The binder covers a surface of 2-oxo-4-hydroxy-4-carboxy-5-ureidoimidazoline decarboxylase from Actinomycetes where a long, largely polar loop, a shorter hydrophobic loop and neighbouring helices come together. It is a minibinder of 93 residues, and it meets this surface mainly through its first and fourth helices and the residues just after each. All structures and outcomes here are computed predictions, untested by experiment.

Target sequence: MGLEGFNAVDAGSARGELLTCCDVPWWADRLVEGRPYPDLAALLDAADEALGELTDADVDRALDAHPRIGDRATGQSATEQGAVRRDTKTLAALAEVNRRYEKRFDRVFLICATGLGADEILAAAERRLGNDDAGERAVVRDELRKIALLRLRKVVGG

Starting binder sequence: SLQWGVNVMNNIEKYYKIEDEKDDKIAQEMIQFIKEQFEKIVESDDPKEVAKLFEKAESYLEEMRKKYSSEDLQDLLDLLELAVEVMKWLYYN

A model of the two together, with the target as the first chain:
């Protein structure tokens, strides 16, 4: 829906759309209460300001809605070709780095993947595995902020 | 990118072969089904539709794992399940 539609729709529907961007109820409620917004930039600025106020518990709640990559290892197949083998290695590497991250930090690996290739994602994960918990929480907040704002642009932009 | 997920499925469709002809036919049916869901996911503007497409893919693979016990088909199912999990993860990142 466009911004005009977002401003006009019932509060429950607006709240539902906002929760798909970041699953934190008070964040969604504040943005609903701030309607109407004069333009998309005003909405994004309000959303970003409120994202800066998330507690660690709020961030943990938002991450709980994020999908995980499972623990299944790929079996070896004698029928695999070079391209399939390469893709399988990349899939497996993404899963492995997610497992290592979750084991180390007890949270899903969150990264704004827009504009990144698999190698860039893997490199970022390896670097972040070296962070202490406080440093990594700061990175997670920034990634969550980027994801939430991109999702909001998509929901209300057009 | 989500298109990378479709490209992965295209490579599996083209190059993944099982020596047993009966199992290979079943494998190609599984591959085609998942590829079709990925193509719909890339084309969709509706997050609710995408969520249903992922549920459809996941349910299909769960059903196929129960239905077929051959080692070659179980290996393919491991690969397809991983592809779906990664595609889902990419979609929500």
């Amino acid at each position: 829906m466009g911004l005009e539609g977002f401003n006009a729709v019932d509060a429950g529907s607006a709240r539902g759309e906002l929760l798909t961007c970041c699953d934190v109820p008070w964040w969604a409620d504040r943005l609903v209460e701030g309607r109407p917004y004069p333009d998309l930039a005003a909405l994004l600025d309000a959303a970003d300001e409120a994202l800066g106020e998330l507690t660690d518990a709020d961030v943990d709640r938002a991450l709980d809605a994020h999908p995980r990559i499972g623990d299944r290892a790929t079996g070896q197949s004698a029928t695999e070709q070079g391209a399939v083998r390469r893709d399988t290695k990349t899939l497996a590497a993404l899963a492995e780095v997610n497992r290592r991250y979750e084991k180390r930090f007890d949270r899903v690996f969150l990264i704004c993947a827009t504009g990144l290739g698999a190698d860039e994602i893997l490199a970022a994960a390896e670097r972040r595995l070296g962070n202490d918990d406080a440093g990594e929480r700061a990175v997670v907040r920034d990634e969550l902020r980027k994801i939430a704002l991109l999702r909001l642009r998509k929901v209300v932009g057009g | 990118s989500l298109q990378w997920g479709v490209n992965v499925m295209n490579n599996i469709e083209k190059y993944y072969k099982i020596e047993d002809e009966k199992d290979d036919k079943i494998a190609q049916e599984m591959i085609q089904f998942i590829k079709e869901q990925f193509e719909k996911i890339v084309e969709s503007d509706d997050p609710k539709e995408v969520a249903k497409l992922f549920e459809k893919a996941e349910s299909y693979l769960e059903e196929m794992r129960k239905k077929y016990s051959s080692e070659d088909l179980q290996d393919l199912l491991d690969l397809l399940e991983l592809a779906v999990e990664v595609m889902k993860w990419l979609y929500y990142n």

Each candidate carries substitutions in the binder and is built from the running best, which is initially the starting design.

## Candidate 1: p.Glu71Lys

By the model's reckoning, the p.Glu71Lys variant is about as good a binder as the running best. Neither side chain makes lasting contact with the target from this position in helix 4, which probably explains why reversing the charge matters so little. Glu71 stays.

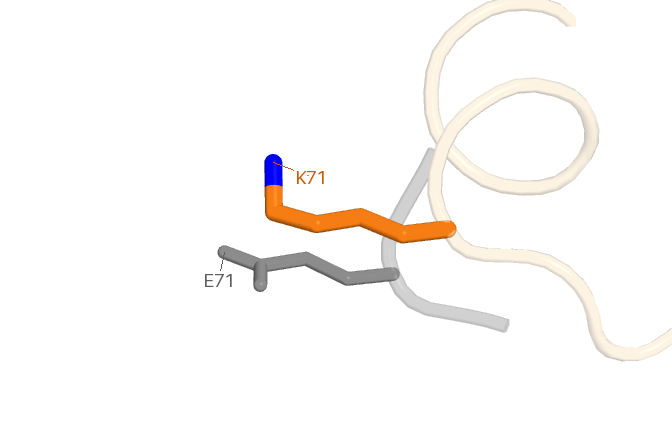
The p.Glu71Lys site, with the old side chain gray and the new one orange; target residues, blue in close-ups, are too distant to be drawn here. Each close-up shows one of several predicted models, with close polar atoms joined by dashes; some don't hold up in repeat predictions, and the text doesn't count them.

## Candidate 2: p.Asn7Gly and p.Tyr16Arg

According to the prediction, p.Asn7Gly with p.Tyr16Arg makes the binder worse at holding the target. Tyr16, in the loop after helix 1, hydrogen-bonds to target Ser77 and lies against Ser77 and Glu80, whereas arginine finds no stable partner. Position 7 only grazes target Asp87 with either residue, but glycine may loosen helix 1, which trades some contacts for others. Either substitution could be responsible, and both are dropped.

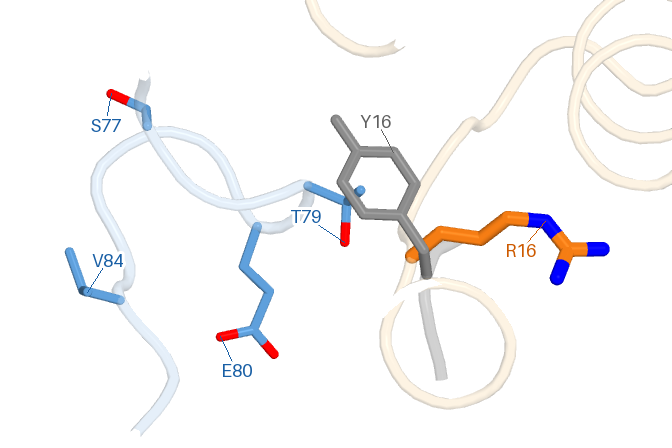
The p.Tyr16Arg site with target Ser77, Thr79, Glu80 and Val84.

## Candidate 3: p.Asn93Phe

The binder bearing p.Asn93Phe is predicted to stick to the target less well than the running best. Asn93, the binder's last residue, hydrogen-bonds to target His66 and the backbone of Ile111. Phenylalanine keeps a main-chain bond to target Ala113 and touches His66, Val108, Phe109, Leu110 and Ile147, but its ring cannot replace the amide's hydrogen bonds. Binder Glu85 also loses its bond to target Gly70. The added nonpolar contact apparently fails to compensate, and Asn93 stays.

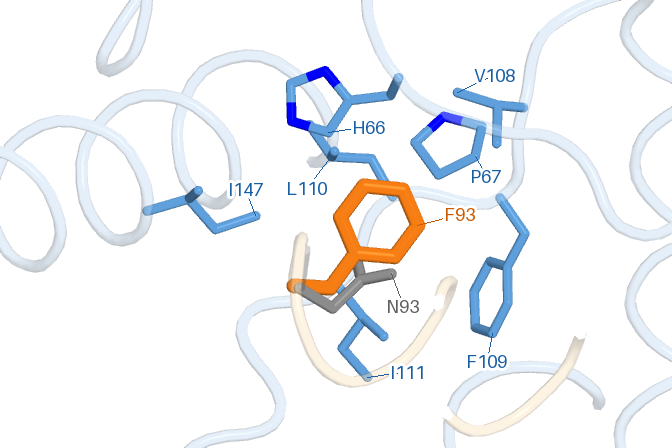
The p.Asn93Phe site with target His66, Val108, Phe109, Leu110, Ile111 and Ile147.

## Candidate 4: p.Leu82Trp and p.Trp89His

Computationally, the binder carrying p.Leu82Trp and p.Trp89His binds very unfavorably compared with the running best. In helix 4, Leu82 normally rests against target Thr74 and Leu91. Trp89 nestles among target Ile69, Phe109, Ile111 and Ile121, hydrogen-bonding to Asn98 and the Phe109 backbone. The variant cannot be placed reliably on the target, so crowding at position 82 and an underfilled pocket at 89 are only possible explanations. Neither substitution is kept.

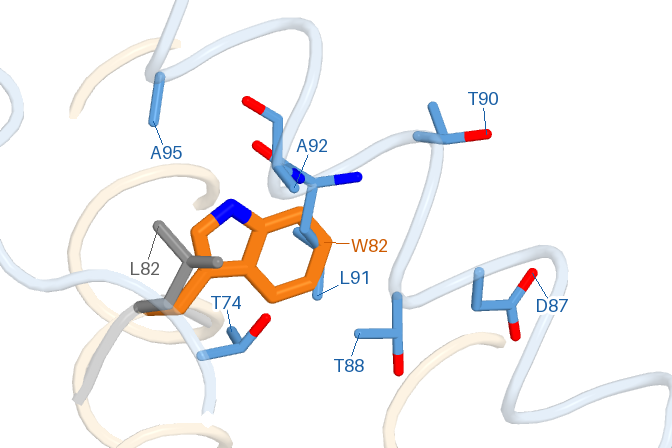
The p.Leu82Trp site, with the variant laid onto the earlier design's pose, near target Thr74, Thr88, Leu91 and Ala95.

## Candidate 5: p.Glu85Asp

Swap in p.Glu85Asp and the design ends up a stronger binder in the model. Glutamate at this helix 4 position hydrogen-bonds to the backbone of target Gly70. Aspartate preserves that bond, adds contact with target Ile69 and forms a salt bridge with Arg72. Being one methylene shorter, it seems to hold the same charge where both the loop backbone and the arginine can use it. This candidate becomes the running best.

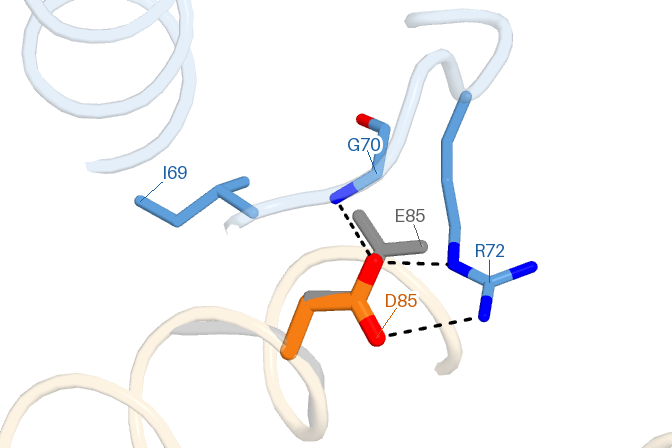
The p.Glu85Asp site with target Ile69, Gly70 and Arg72.

## Candidate 6: p.Asn93Asp

Introduced into the running best, p.Asn93Asp produces a large loss in predicted binding. Aspartate retains the contact and hydrogen bond with target Ile111 but loses the main-chain bond to Ala113. The salt bridge from binder Asp85 to target Arg72 also disappears, as does the hydrogen bond from binder Trp89 to target Asn98. An extra negative charge beside the terminal carboxylate may be hard to accommodate against a hydrophobic loop. Asn93 stays.

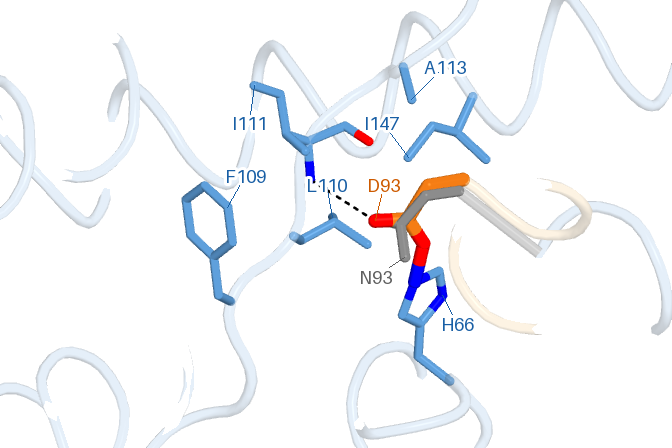
The p.Asn93Asp site with target His66, Ile111 and Ala113.

## Candidate 7: p.Gly5Leu and p.Leu90Met

By the model's reckoning, the variant with p.Gly5Leu and p.Leu90Met is a stronger binder than the running best. In helix 4, methionine settles against target Ala113 and Ile121, which leucine only brushes. In helix 1, Leu5 makes a glancing contact with target Leu91 that glycine lacks, and neighbouring Trp4 reaches target Ala118. Methionine's reach, a steadier helix or both could explain the gain. The pair is carried forward.

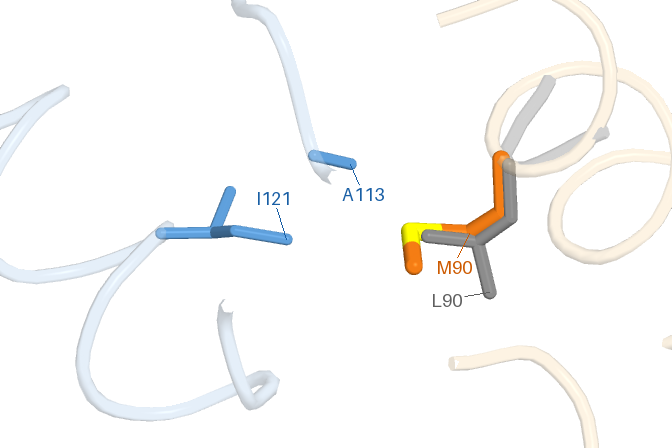
The p.Leu90Met site with target Ala113 and Ile121.

## Candidate 8: p.Lys22Glu and p.Gln28Lys

According to the prediction, p.Lys22Glu with p.Gln28Lys leaves the binder about as good at holding the target. Both positions lie in helix 2 and have no persistent target contact before or after, so their charges probably matter little to recognition. The running best is unchanged.

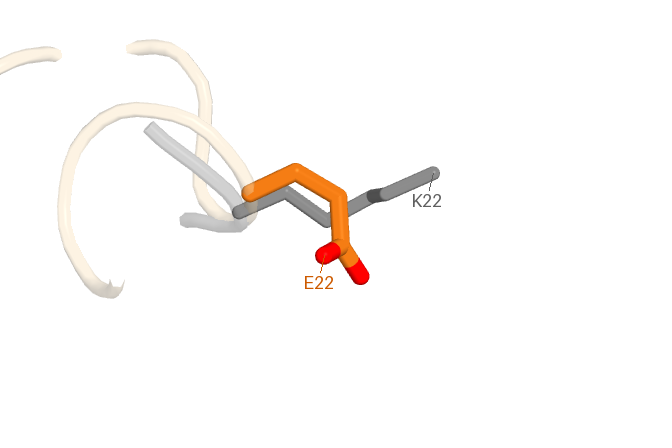
The p.Lys22Glu site, with no target residue close enough to be drawn.

## Candidate 9: p.Val42Ala

The binder bearing p.Val42Ala is expected to stick to the target about as well as the running best. The substitution trims a helix 2 side chain, and neither valine nor alanine engages the target. Val42 is retained.

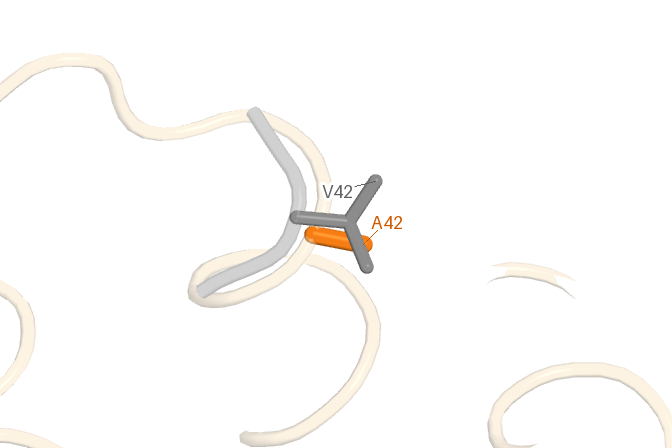
The p.Val42Ala site, with no target residue within drawing range.

## Candidate 10: p.Met90Leu and p.Asn93Ile

Computationally, the binder carrying p.Met90Leu and p.Asn93Ile binds far less favorably than the running best. Leu90 gives up target Ala113 and only skims Ile121. Ile93 lies against target Leu110 and Ile111 but lacks asparagine's hydrogen bonds to His66, Ile111 and Ala113. Binder Asp85 also loses hold of target Ile69 and Gly70. Both substitutions plausibly loosen this end of the binder, though their shares are unknown, and both are discarded.

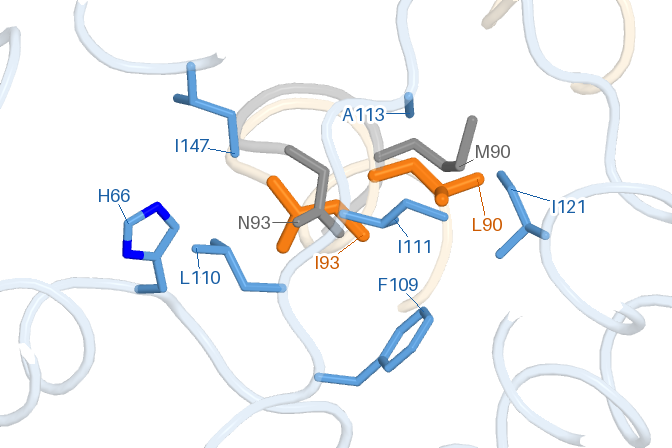
The p.Asn93Ile and p.Met90Leu sites with target His66, Leu110, Ile111, Ala113 and Ile121.

## Candidate 11: p.Asn11Leu and p.Tyr16Asp

Swap in p.Asn11Leu and p.Tyr16Asp and the design ends up a much weaker binder in the model. Asn11 in helix 1 touches target Ala83 and hydrogen-bonds to Asp87, while leucine, with no side-chain donor, merely grazes Asp87. Asp16 loses the tyrosine's contacts with target Ser77 and Ala78. Binder Val8 and Ile12 also part from target Asp87 and Val84, suggesting that the pair unsettles much of helix 1. Neither is kept.

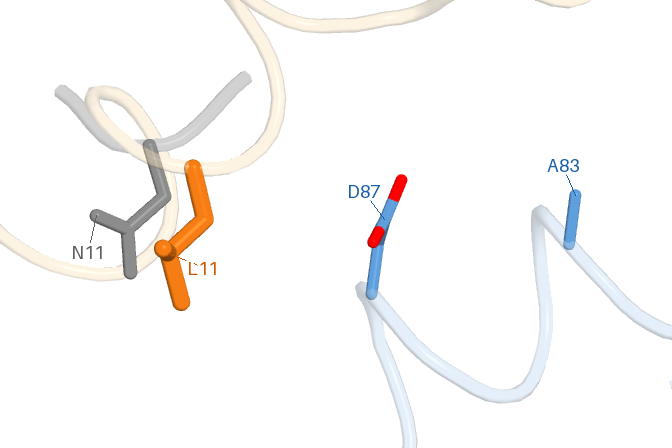
The p.Asn11Leu site with target Ala83 and Asp87.

## Candidate 12: p.Glu71Lys

Introduced into the present running best, p.Glu71Lys produces essentially no net change in predicted binding. Glutamate has no regular partner on the target, and lysine now brushes target Gln76, apparently too lightly to matter. Glu71 again stays.

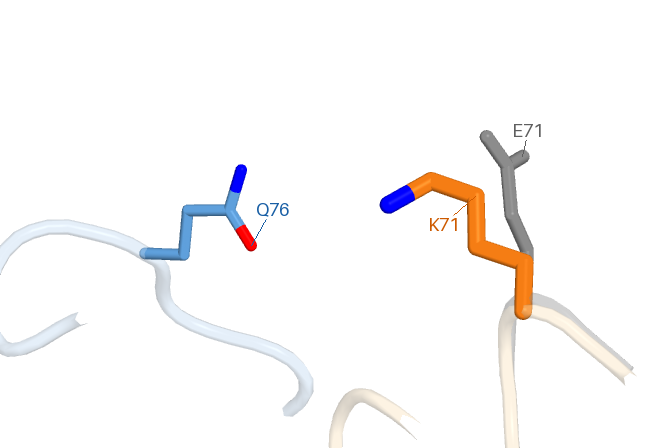
The p.Glu71Lys site with target Gln76.

## Candidate 13: p.Tyr91Glu and p.Tyr92Thr

By the model's reckoning, the variant with p.Tyr91Glu and p.Tyr92Thr is a weaker binder than the running best. At the end of helix 4, position 91 has no lasting target contact either way, and Thr92 preserves the tyrosine's contact with target Pro67 and its main-chain bond to Arg151. Only the contact between binder Asp78 and target Ala73 is lost, so the contacts explain little of this result. Both tyrosines stay.

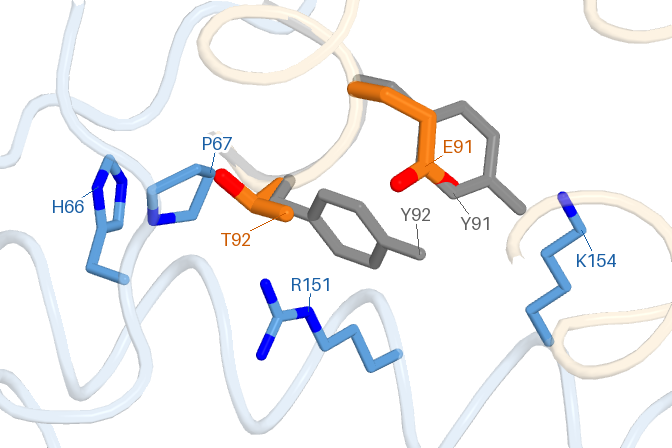
The p.Tyr92Thr and p.Tyr91Glu sites with target His66, Pro67, Arg151 and Lys154.

## Candidate 14: p.Leu82Phe and p.Lys88Arg

According to the prediction, p.Leu82Phe with p.Lys88Arg makes the binder far worse at holding the target. Leu82 lies against target Arg72 and Leu91, while phenylalanine keeps Leu91 and exchanges Arg72 for Ile69 and Ala95. Further along helix 4, Arg88 touches target Pro67 as lysine does. Binder Trp89 loses its hydrogen bond to target Asn98, and binder Asp78 leaves target Ala73. The bulky ring may displace the helix, but arginine could also contribute. Both are dropped.

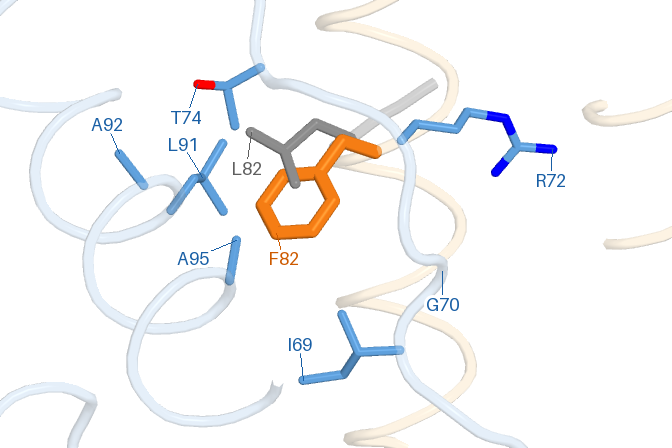
The p.Leu82Phe site with target Ile69, Arg72, Leu91 and Ala95.

## Candidate 15: p.Tyr16Phe and p.Asn93Ile

The binder bearing p.Tyr16Phe and p.Asn93Ile is predicted to stick less well than the running best. Tyr16 rests on target Ser77 and Ala78, whereas Phe16, lacking the hydroxyl, only skims Ser77, Gln81 and Val84. Ile93 touches target His66, Ile111 and Ala113 but forms none of asparagine's hydrogen bonds to them. Losing a polar group at either site could account for the decline, and neither substitution is adopted.

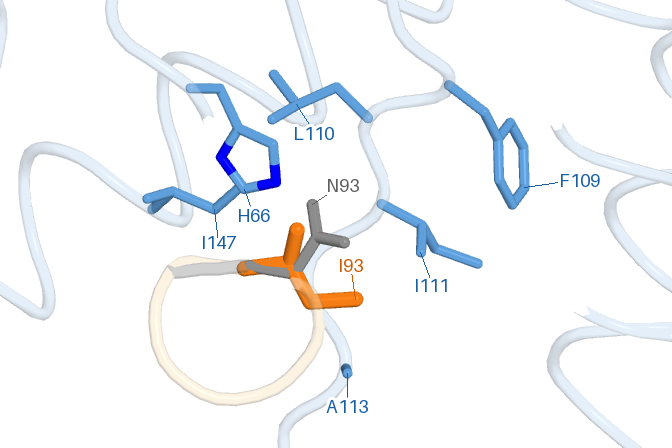
The p.Asn93Ile site with target His66, Ile111 and Ala113.

## Candidate 16: p.Leu82Met

Computationally, the binder carrying p.Leu82Met binds unfavorably compared with the running best. Methionine stays against target Leu91 and reaches Thr74 and Ala92, but leaves Arg72. Since both side chains are hydrophobic, the difference probably lies in shape, with compact, branched leucine fitting better than a longer, more flexible chain. Leu82 stays.

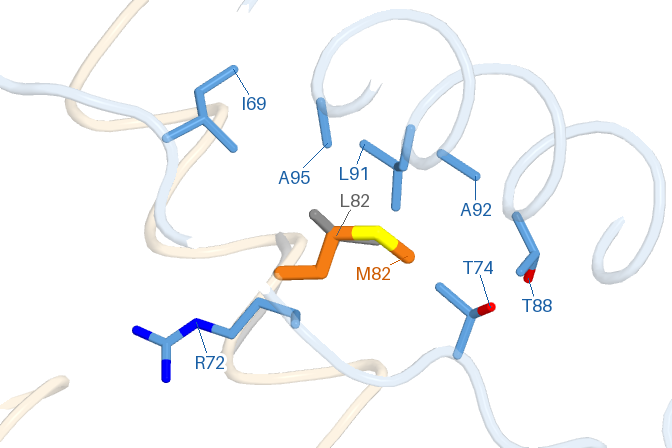
The p.Leu82Met site with target Arg72, Thr74, Leu91 and Ala92.

## Candidate 17: p.Asp85Met

Swap in p.Asp85Met and the design ends up with weaker predicted binding. Methionine keeps the contact with target Ile69 but forms neither the hydrogen bond to Gly70 nor the salt bridge with Arg72. Contacts shift elsewhere too, including losses along helix 1. Nonpolar contact alone seems a poor replacement for a well-placed carboxylate, and Asp85 stays.

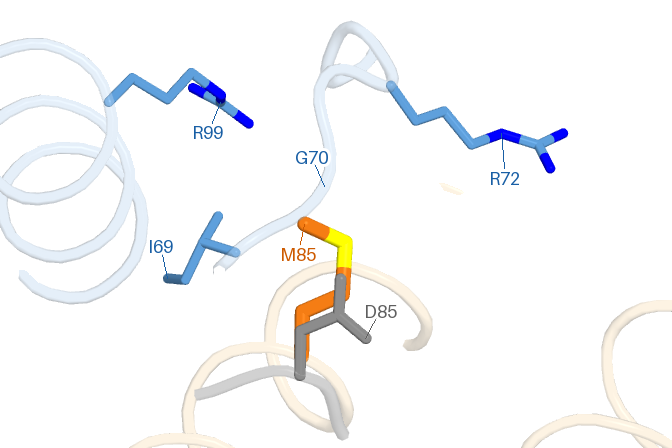
The p.Asp85Met site with target Ile69, Gly70, Arg72 and Arg99.

## The resulting design and the target's preferences

The best design overall is candidate 7, which carries p.Gly5Leu, p.Glu85Asp and p.Leu90Met. It is predicted to bind far better than the starting design, and its interface is modelled with confidence.

Final binder sequence: SLQWLVNVMNNIEKYYKIEDEKDDKIAQEMIQFIKEQFEKIVESDDPKEVAKLFEKAESYLEEMRKKYSSEDLQDLLDLLELAVDVMKWMYYN

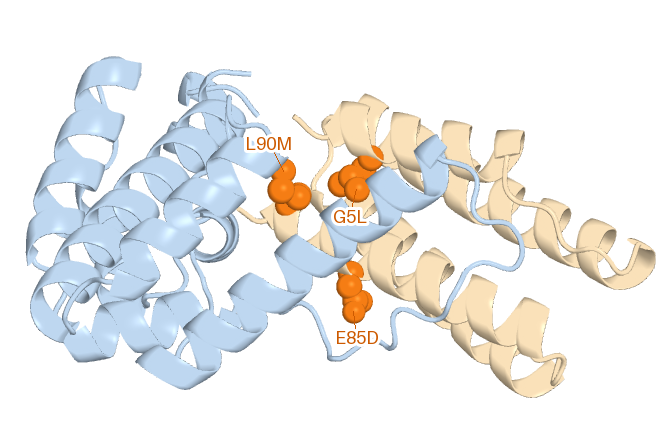
The whole final complex, with the target pale blue, the binder pale orange and the side chains that differ from the start as orange spheres.

The predictions favor a binder whose fourth helix and terminus combine close nonpolar fit with precisely placed polar groups. Single substitutions give the clearest guidance. Position 85 favors aspartate, linking target Gly70 and Arg72, over glutamate or methionine. Position 93 favors asparagine's neutral amide, near target His66 and Ile111, over an aromatic ring or an acid. Position 82 favors leucine against target Leu91 over methionine.

Evidence from paired substitutions is less direct. It supports keeping Trp89 in the hydrophobic pocket beside target Asn98, combining Leu5 with a Met90 that reaches target Ala113 and Ile121, and retaining Tyr91 and Tyr92. Around helix 1, it supports a hydrogen-bond donor at position 11 facing target Asp87 and tyrosine at 16 beside target Ser77.

The predictions disfavor trading hydrogen-bonding side chains for hydrophobic ones at these sites and, more tentatively, placing aromatic bulk at position 82. The substitutions tried at binder positions 22, 28, 42 and 71, which have little or no target contact, offer no clear predicted benefit.